The target is a bacterial EthD family reductase.

Target sequence: MIRVLTLYPSKEGSKFNFDYYINKHMKLVRDRLGDSLLKDEVDQGLGTIEPGTPAPFQVVCHMWFNSMDEMRESMGTHGPELVADIPNYTDIVPVSQVSEISVS

Starting nanobody, numbered sequentially along the chain: EVQLVESGGGLVQPGGSLRLSCAASGFTFNFFYGIGWVRRAPGKGEELVAYIFPFFEKTWYADSVKGRFTISADISKNTAYLQMNSLRVEDTAVYYCARARIVGKDSLGLDYWGQGTLVTVSS

All structures and binding effects described here are computed predictions, not laboratory measurements.

## Candidate 1

Is F31→Y in CDR1 likely to make the binder stickier toward the target?

No, it is predicted to be less sticky. F31 rests against target V4, M75 and S96. Tyrosine keeps S96, reaches V83 and hydrogen-bonds to T6, but leaves V4 and M75, while binder F32 loses S96. The new bond apparently cannot repay the lost nonpolar packing, so F31 stays.

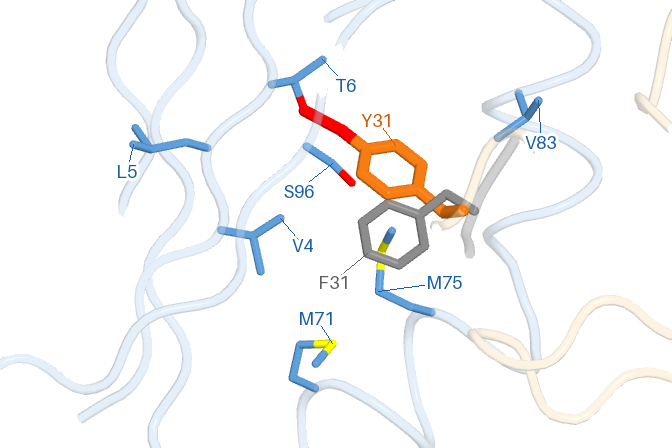
F31→Y near target V4, T6, M75, V83 and S96, with the old side chain gray, the new one orange and target residues blue. These views use one predicted model apiece and draw its polar contacts as dashes; the text goes by what most predictions agree on, which may be fewer bonds.

## Candidate 2

Is F32→L in CDR1 tolerated without loss of affinity?

No, predicted affinity drops. F32 lies among target V83, I86, P94 and S96, where a helix, a loop and a strand meet. The variant cannot be placed reliably, but leucine may be too small to span this patch.

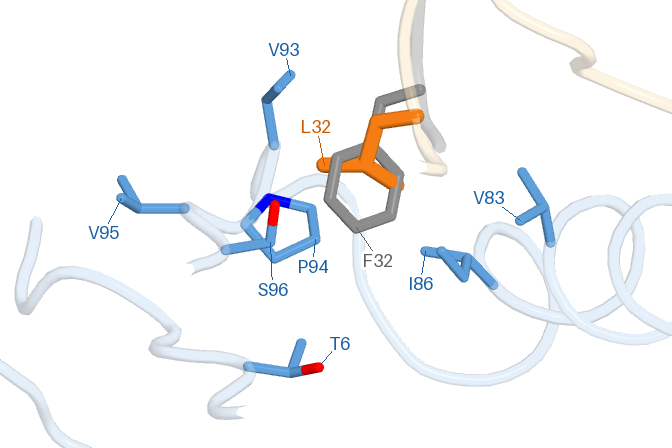
F32→L beside target V83, I86, P94 and S96.

## Candidate 3

Should F32→Y with F56→V be considered a gain-of-binding variant?

No, it loses much of its predicted binding, and its position on the target is uncertain. Tyrosine adds a hydroxyl to the ring facing target V83, I86, P94 and S96. Valine removes a CDR2 ring that covers target M75, G76, G79, P80 and V83. This pair alone cannot show which mutation is responsible.

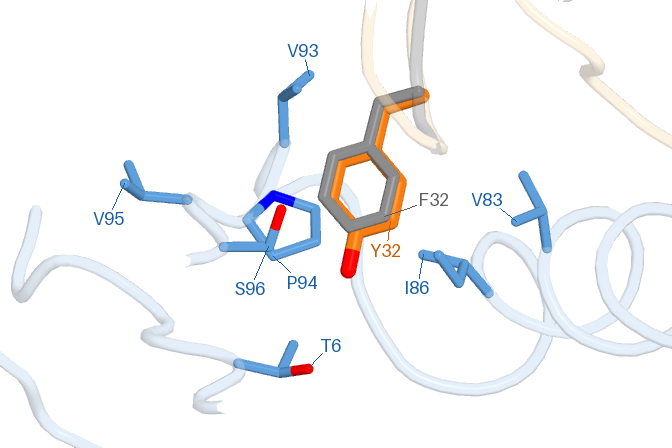
F32→Y with target V83, I86, P94 and S96.

## Candidate 4

Is the binder worse than the running best after F32→M and F55→Y?

Yes, it is predicted to bind far worse. Methionine replaces the rigid ring at binder position 32 with a flexible chain, while tyrosine adds polarity to a CDR2 ring touching target M71 and R72. No dependable structure emerges, and either change could be costly.

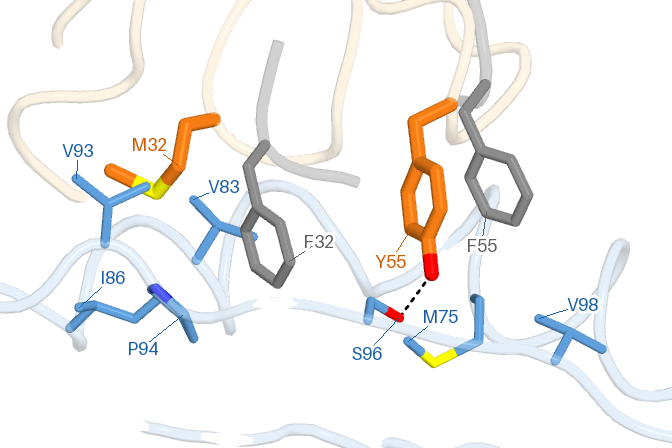
F32→M and F55→Y with target M75, V83, I86, P94, S96 and V98.

## Candidate 5

Does the variant with R101→N and G104→S, both in CDR3, lose or gain affinity?

It loses predicted affinity by a wide margin. In the running best, R101 leans on target V93 and G104 grazes target A84. Asparagine may be too short to reach, or serine may restrict the loop, but the variant's contacts are too uncertain to tell.

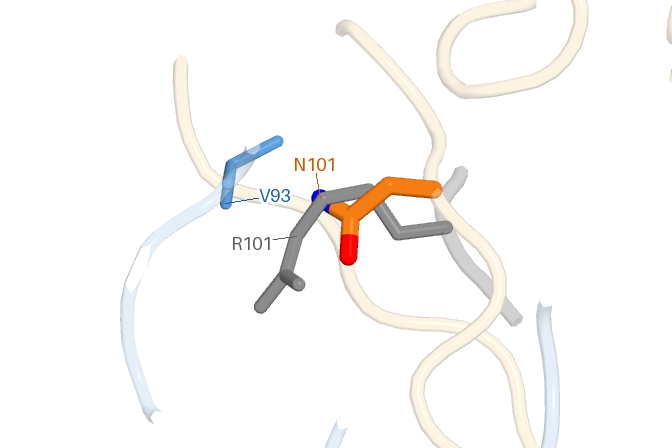
R101→N beside target V93.

## Candidate 6

Does binding rise after F32→Y alone?

Yes, predicted binding rises, and this becomes the running best. Y32 keeps target V83, I86 and P94, adds V93 and hydrogen-bonds to S96. Nearby, binder F31 trades target V4 and S96 for G79 and V83, and binder F55 leaves target M71.

Tyrosine seems to suit a nonpolar patch with a polar edge, supplying a hydroxyl without giving up the ring. The result also points to F56→V as the likely liability in candidate 3.

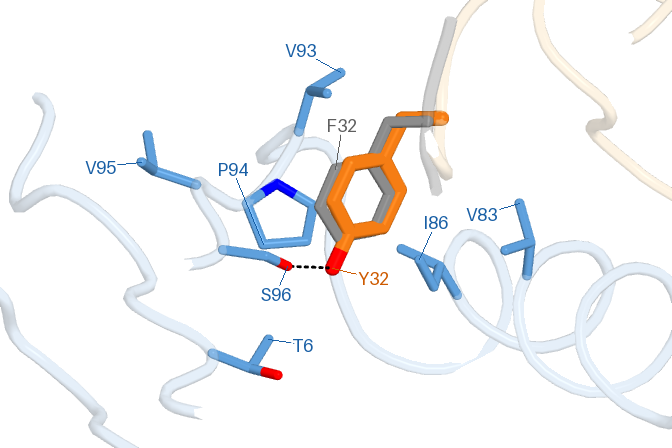
F32→Y among target V83, I86, V93, P94 and S96.

## Candidate 7

Are F56→Q and I102→M likely to make the binder stickier?

No, it is expected to be much less sticky. F56 lies against target G76, G79 and P80, and I102 in CDR3 meets target P80 and A84. Glycines leave the helix surface open to a flat ring, which polar glutamine may replace poorly. However, the variant has no reliable placement, and methionine could also contribute.

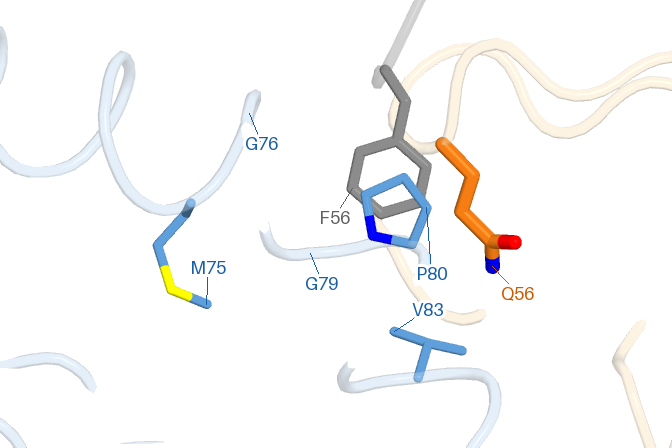
F56→Q along target M75, G76, G79, P80 and V83.

## Candidate 8

Are Y32→R and G104→R tolerated without loss of affinity?

No, predicted affinity falls steeply, and the model finds no convincing arrangement. One arginine replaces the ring that hydrogen-bonds to target S96, and the other adds bulk near target A84. Both bring charge to largely nonpolar surroundings, a plausible cost at either site.

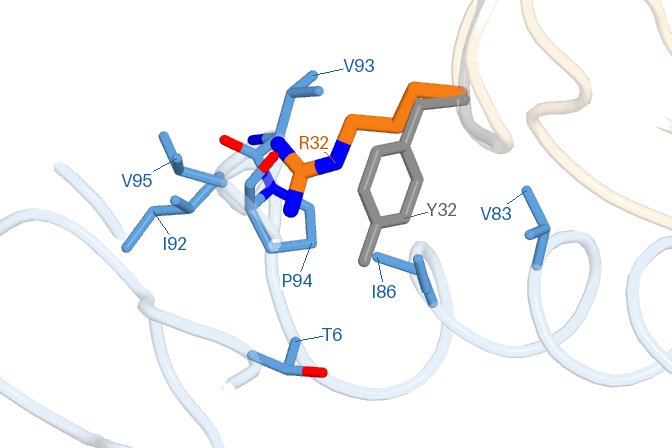
Y32→R laid onto the earlier design's pose, near target V83, I86, V93 and P94.

## Candidate 9

Should K58→Y in CDR2 be considered a gain-of-binding variant?

No, the computed loss of binding is large. Tyrosine touches target P80 as lysine does, while binder F55 gains target V98 and binder F56 gains target V83. These contacts do not explain the loss, and K58 stays.

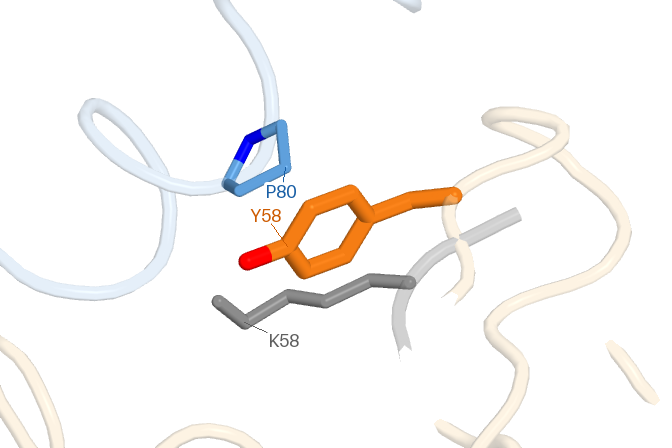
K58→Y beside target P80.

## Candidate 10

Is the binder worse than the running best after Y33→F in CDR1 and K58→N?

Yes, its modelled binding is far worse. F33 keeps the contact with target V93, but N58 no longer holds target P80. Binder Y32 loses both target V93 and its hydrogen bond to S96, although binder F56 gains target V83. The weakened hold at positions 32 and 58 may account for the decline.

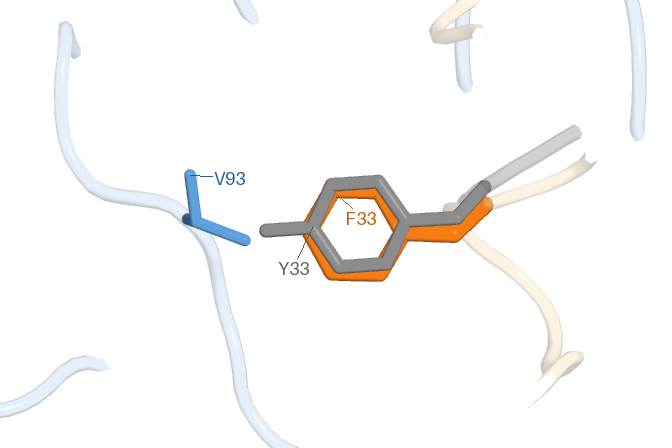
Y33→F beside target V93.

## Candidate 11

Does the Y32→T variant lose or gain affinity relative to the running best?

It loses a great deal of predicted affinity. Threonine hydrogen-bonds to the backbone of target P94, but gives up tyrosine's packing against V83, I86, V93 and P94 and its bond to S96. Binder F31 exchanges target G79 and V83 for S96, and binder F56 picks up target M75. A hydrogen bond seems a poor substitute for the ring's coverage.

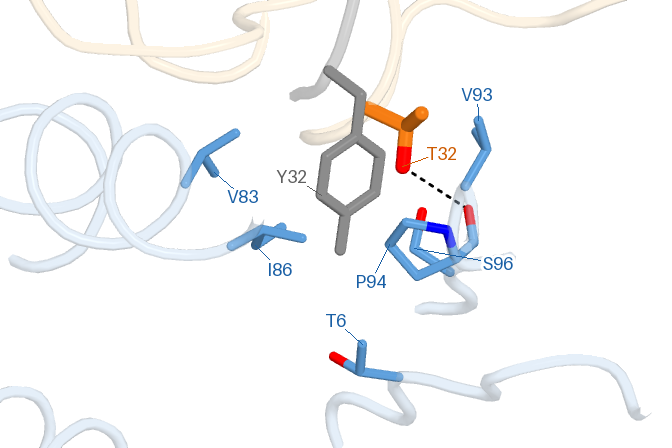
Y32→T among target V83, I86, V93, P94 and S96.

## Candidate 12

Does binding rise after Y32→F together with V103→T in CDR3?

No, predicted binding falls. Restoring phenylalanine removes the hydrogen bond to target S96 and the contact with V93, and binder F31 and F55 return to their starting contacts. T103 only brushes target P87, against which valine sits snugly. Undoing candidate 6 probably contributes, while threonine's share is unknown.

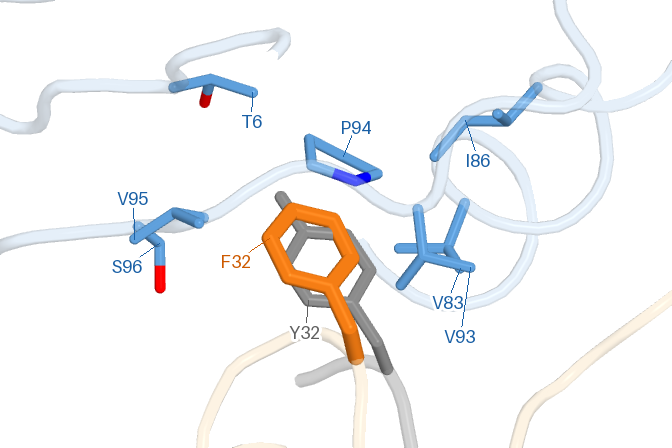
Y32→F among target V83, I86, V93, P94 and S96.

## Candidate 13

Is G104→M likely to make the binder stickier?

No, it is predicted to be far less sticky. Glycine only skims target A84, yet replacing it leaves no trustworthy model of the complex. There may be little room for a side chain, or CDR3 may need glycine's backbone freedom.

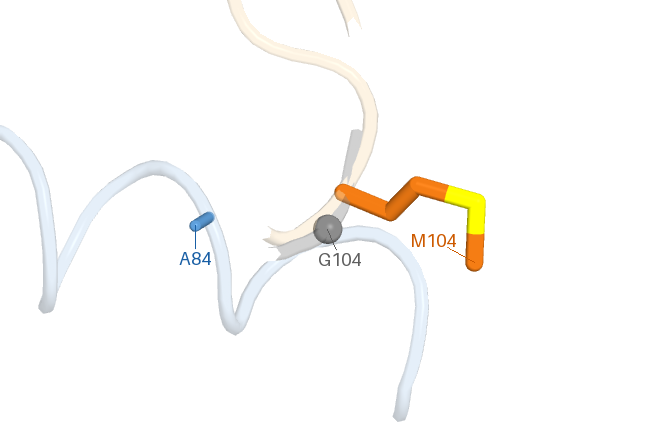
G104→M beside target A84.

## Candidate 14

Is G104→F tolerated without loss of affinity?

No, computed affinity drops sharply, and the ring's contacts cannot be established. Serine and arginine in paired mutations, and methionine and phenylalanine alone, all fare badly here. That suggests a constraint of space or loop shape near target A84, whatever the side chain's chemistry.

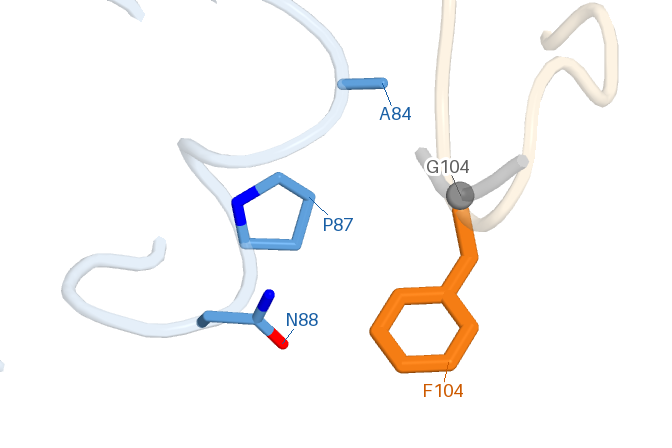
G104→F near target A84, P87 and N88.

## Candidate 15

Should Y33→F alone be considered a gain-of-binding variant?

No, it is predicted to lose binding. The ring still meets target V93, but neighbouring binder Y32 loses its own contact there, so the Y33 hydroxyl may help position CDR1. The loss is milder than in candidate 10, suggesting that K58→N adds harm in that pair.

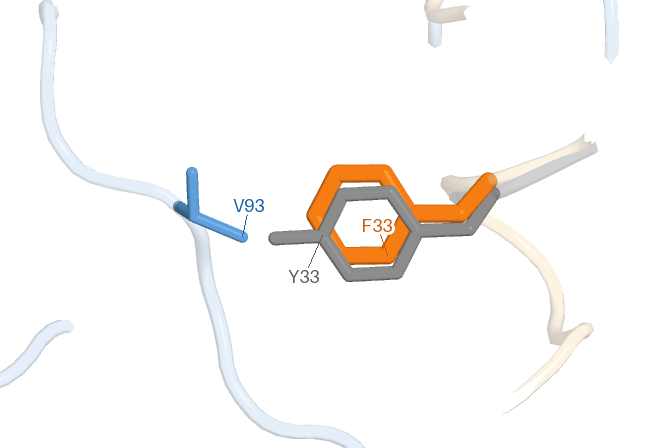
Y33→F next to target V93.

## Candidate 16

Is the binder worse than the running best after F31→W and E57→D?

No, it is predicted to bind better, and both mutations are carried forward. F31 touches target M75, G79 and V83, whereas W31 keeps M75 and reaches V4, M71 and S96. Binder F56 gains target M75 and V83 while leaving G76.

The larger ring plausibly bridges the target's helix and strands more fully. Neither E57 nor D57 in CDR2 makes lasting contact with the target, but an indirect effect is possible, so the gain belongs to the pair.

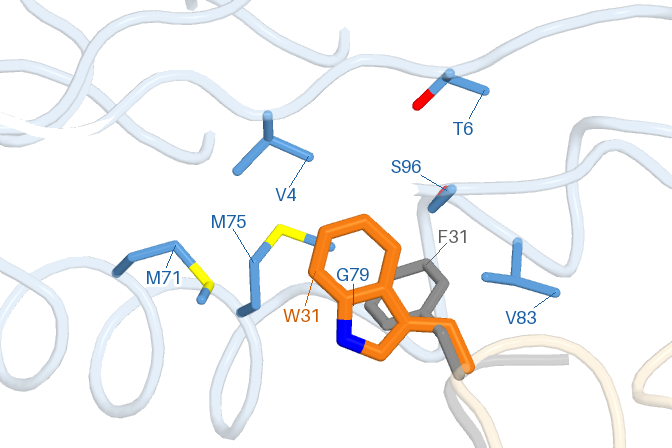
F31→W among target V4, M71, M75, G79, V83 and S96.

## Candidate 17

Does the variant with Y33→L and F56→Y lose or gain affinity?

It loses predicted affinity heavily, with no clear binding arrangement. Leucine removes the ring beside target V93, while tyrosine adds a hydroxyl to the ring facing target M75, G79, P80 and V83. Poorer packing or an unpaired polar group could each be responsible.

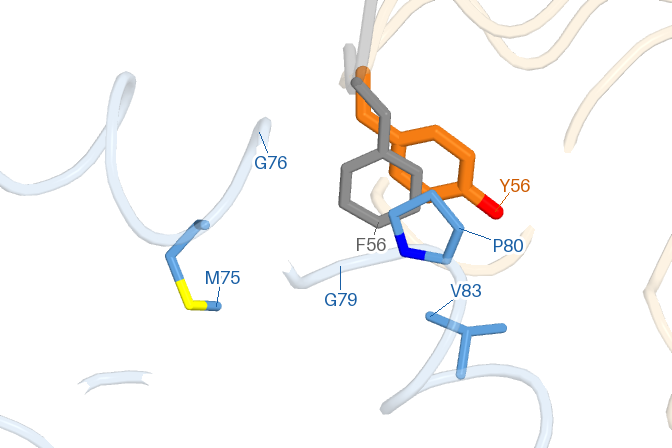
F56→Y along target M75, G76, G79, P80 and V83.

## What this target wants

The best design is candidate 16, which carries F31→W, F32→Y and E57→D. It is predicted to bind far better than the start, with moderate confidence in the modelled interface.

Final sequence: EVQLVESGGGLVQPGGSLRLSCAASGFTFNWYYGIGWVRRAPGKGEELVAYIFPFFDKTWYADSVKGRFTISADISKNTAYLQMNSLRVEDTAVYYCARARIVGKDSLGLDYWGQGTLVTVSS

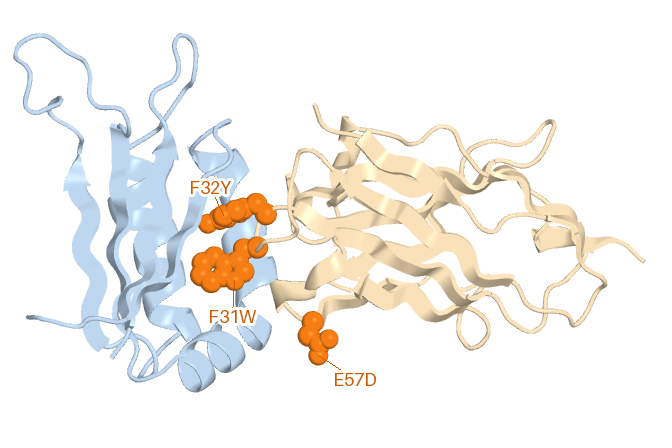
The final complex, with the target pale blue, the binder pale orange and the changed side chains W31, Y32 and D57 as orange spheres.

The predictions favor aromatic rings spread over a mostly nonpolar surface. Binder position 31 suits tryptophan, tested only alongside D57, reaching target V4, M71, M75 and S96. Position 32 does best with tyrosine, which covers target V83, I86, V93 and P94 and hydrogen-bonds to S96. Binder F56 supplies a flat nonpolar face for the target helix around G79 and P80, though its replacements all come in paired mutations.

Around this core, the predictions favor keeping binder Y33 against target V93, binder K58 against target P80, and glycine at binder position 104. Binder R101 and I102 add packing on target V93 and on P80 and A84, respectively, but neither is tested alone.

They disfavor nonaromatic residues at binder position 32, added bulk at 104, removal of the hydroxyl at 33, and tyrosine at 31 or 58. A new hydrogen bond accompanies better predicted binding when the residue keeps its nonpolar packing, as with Y32, and worse predicted binding when it gives up that packing, as with Y31 and T32.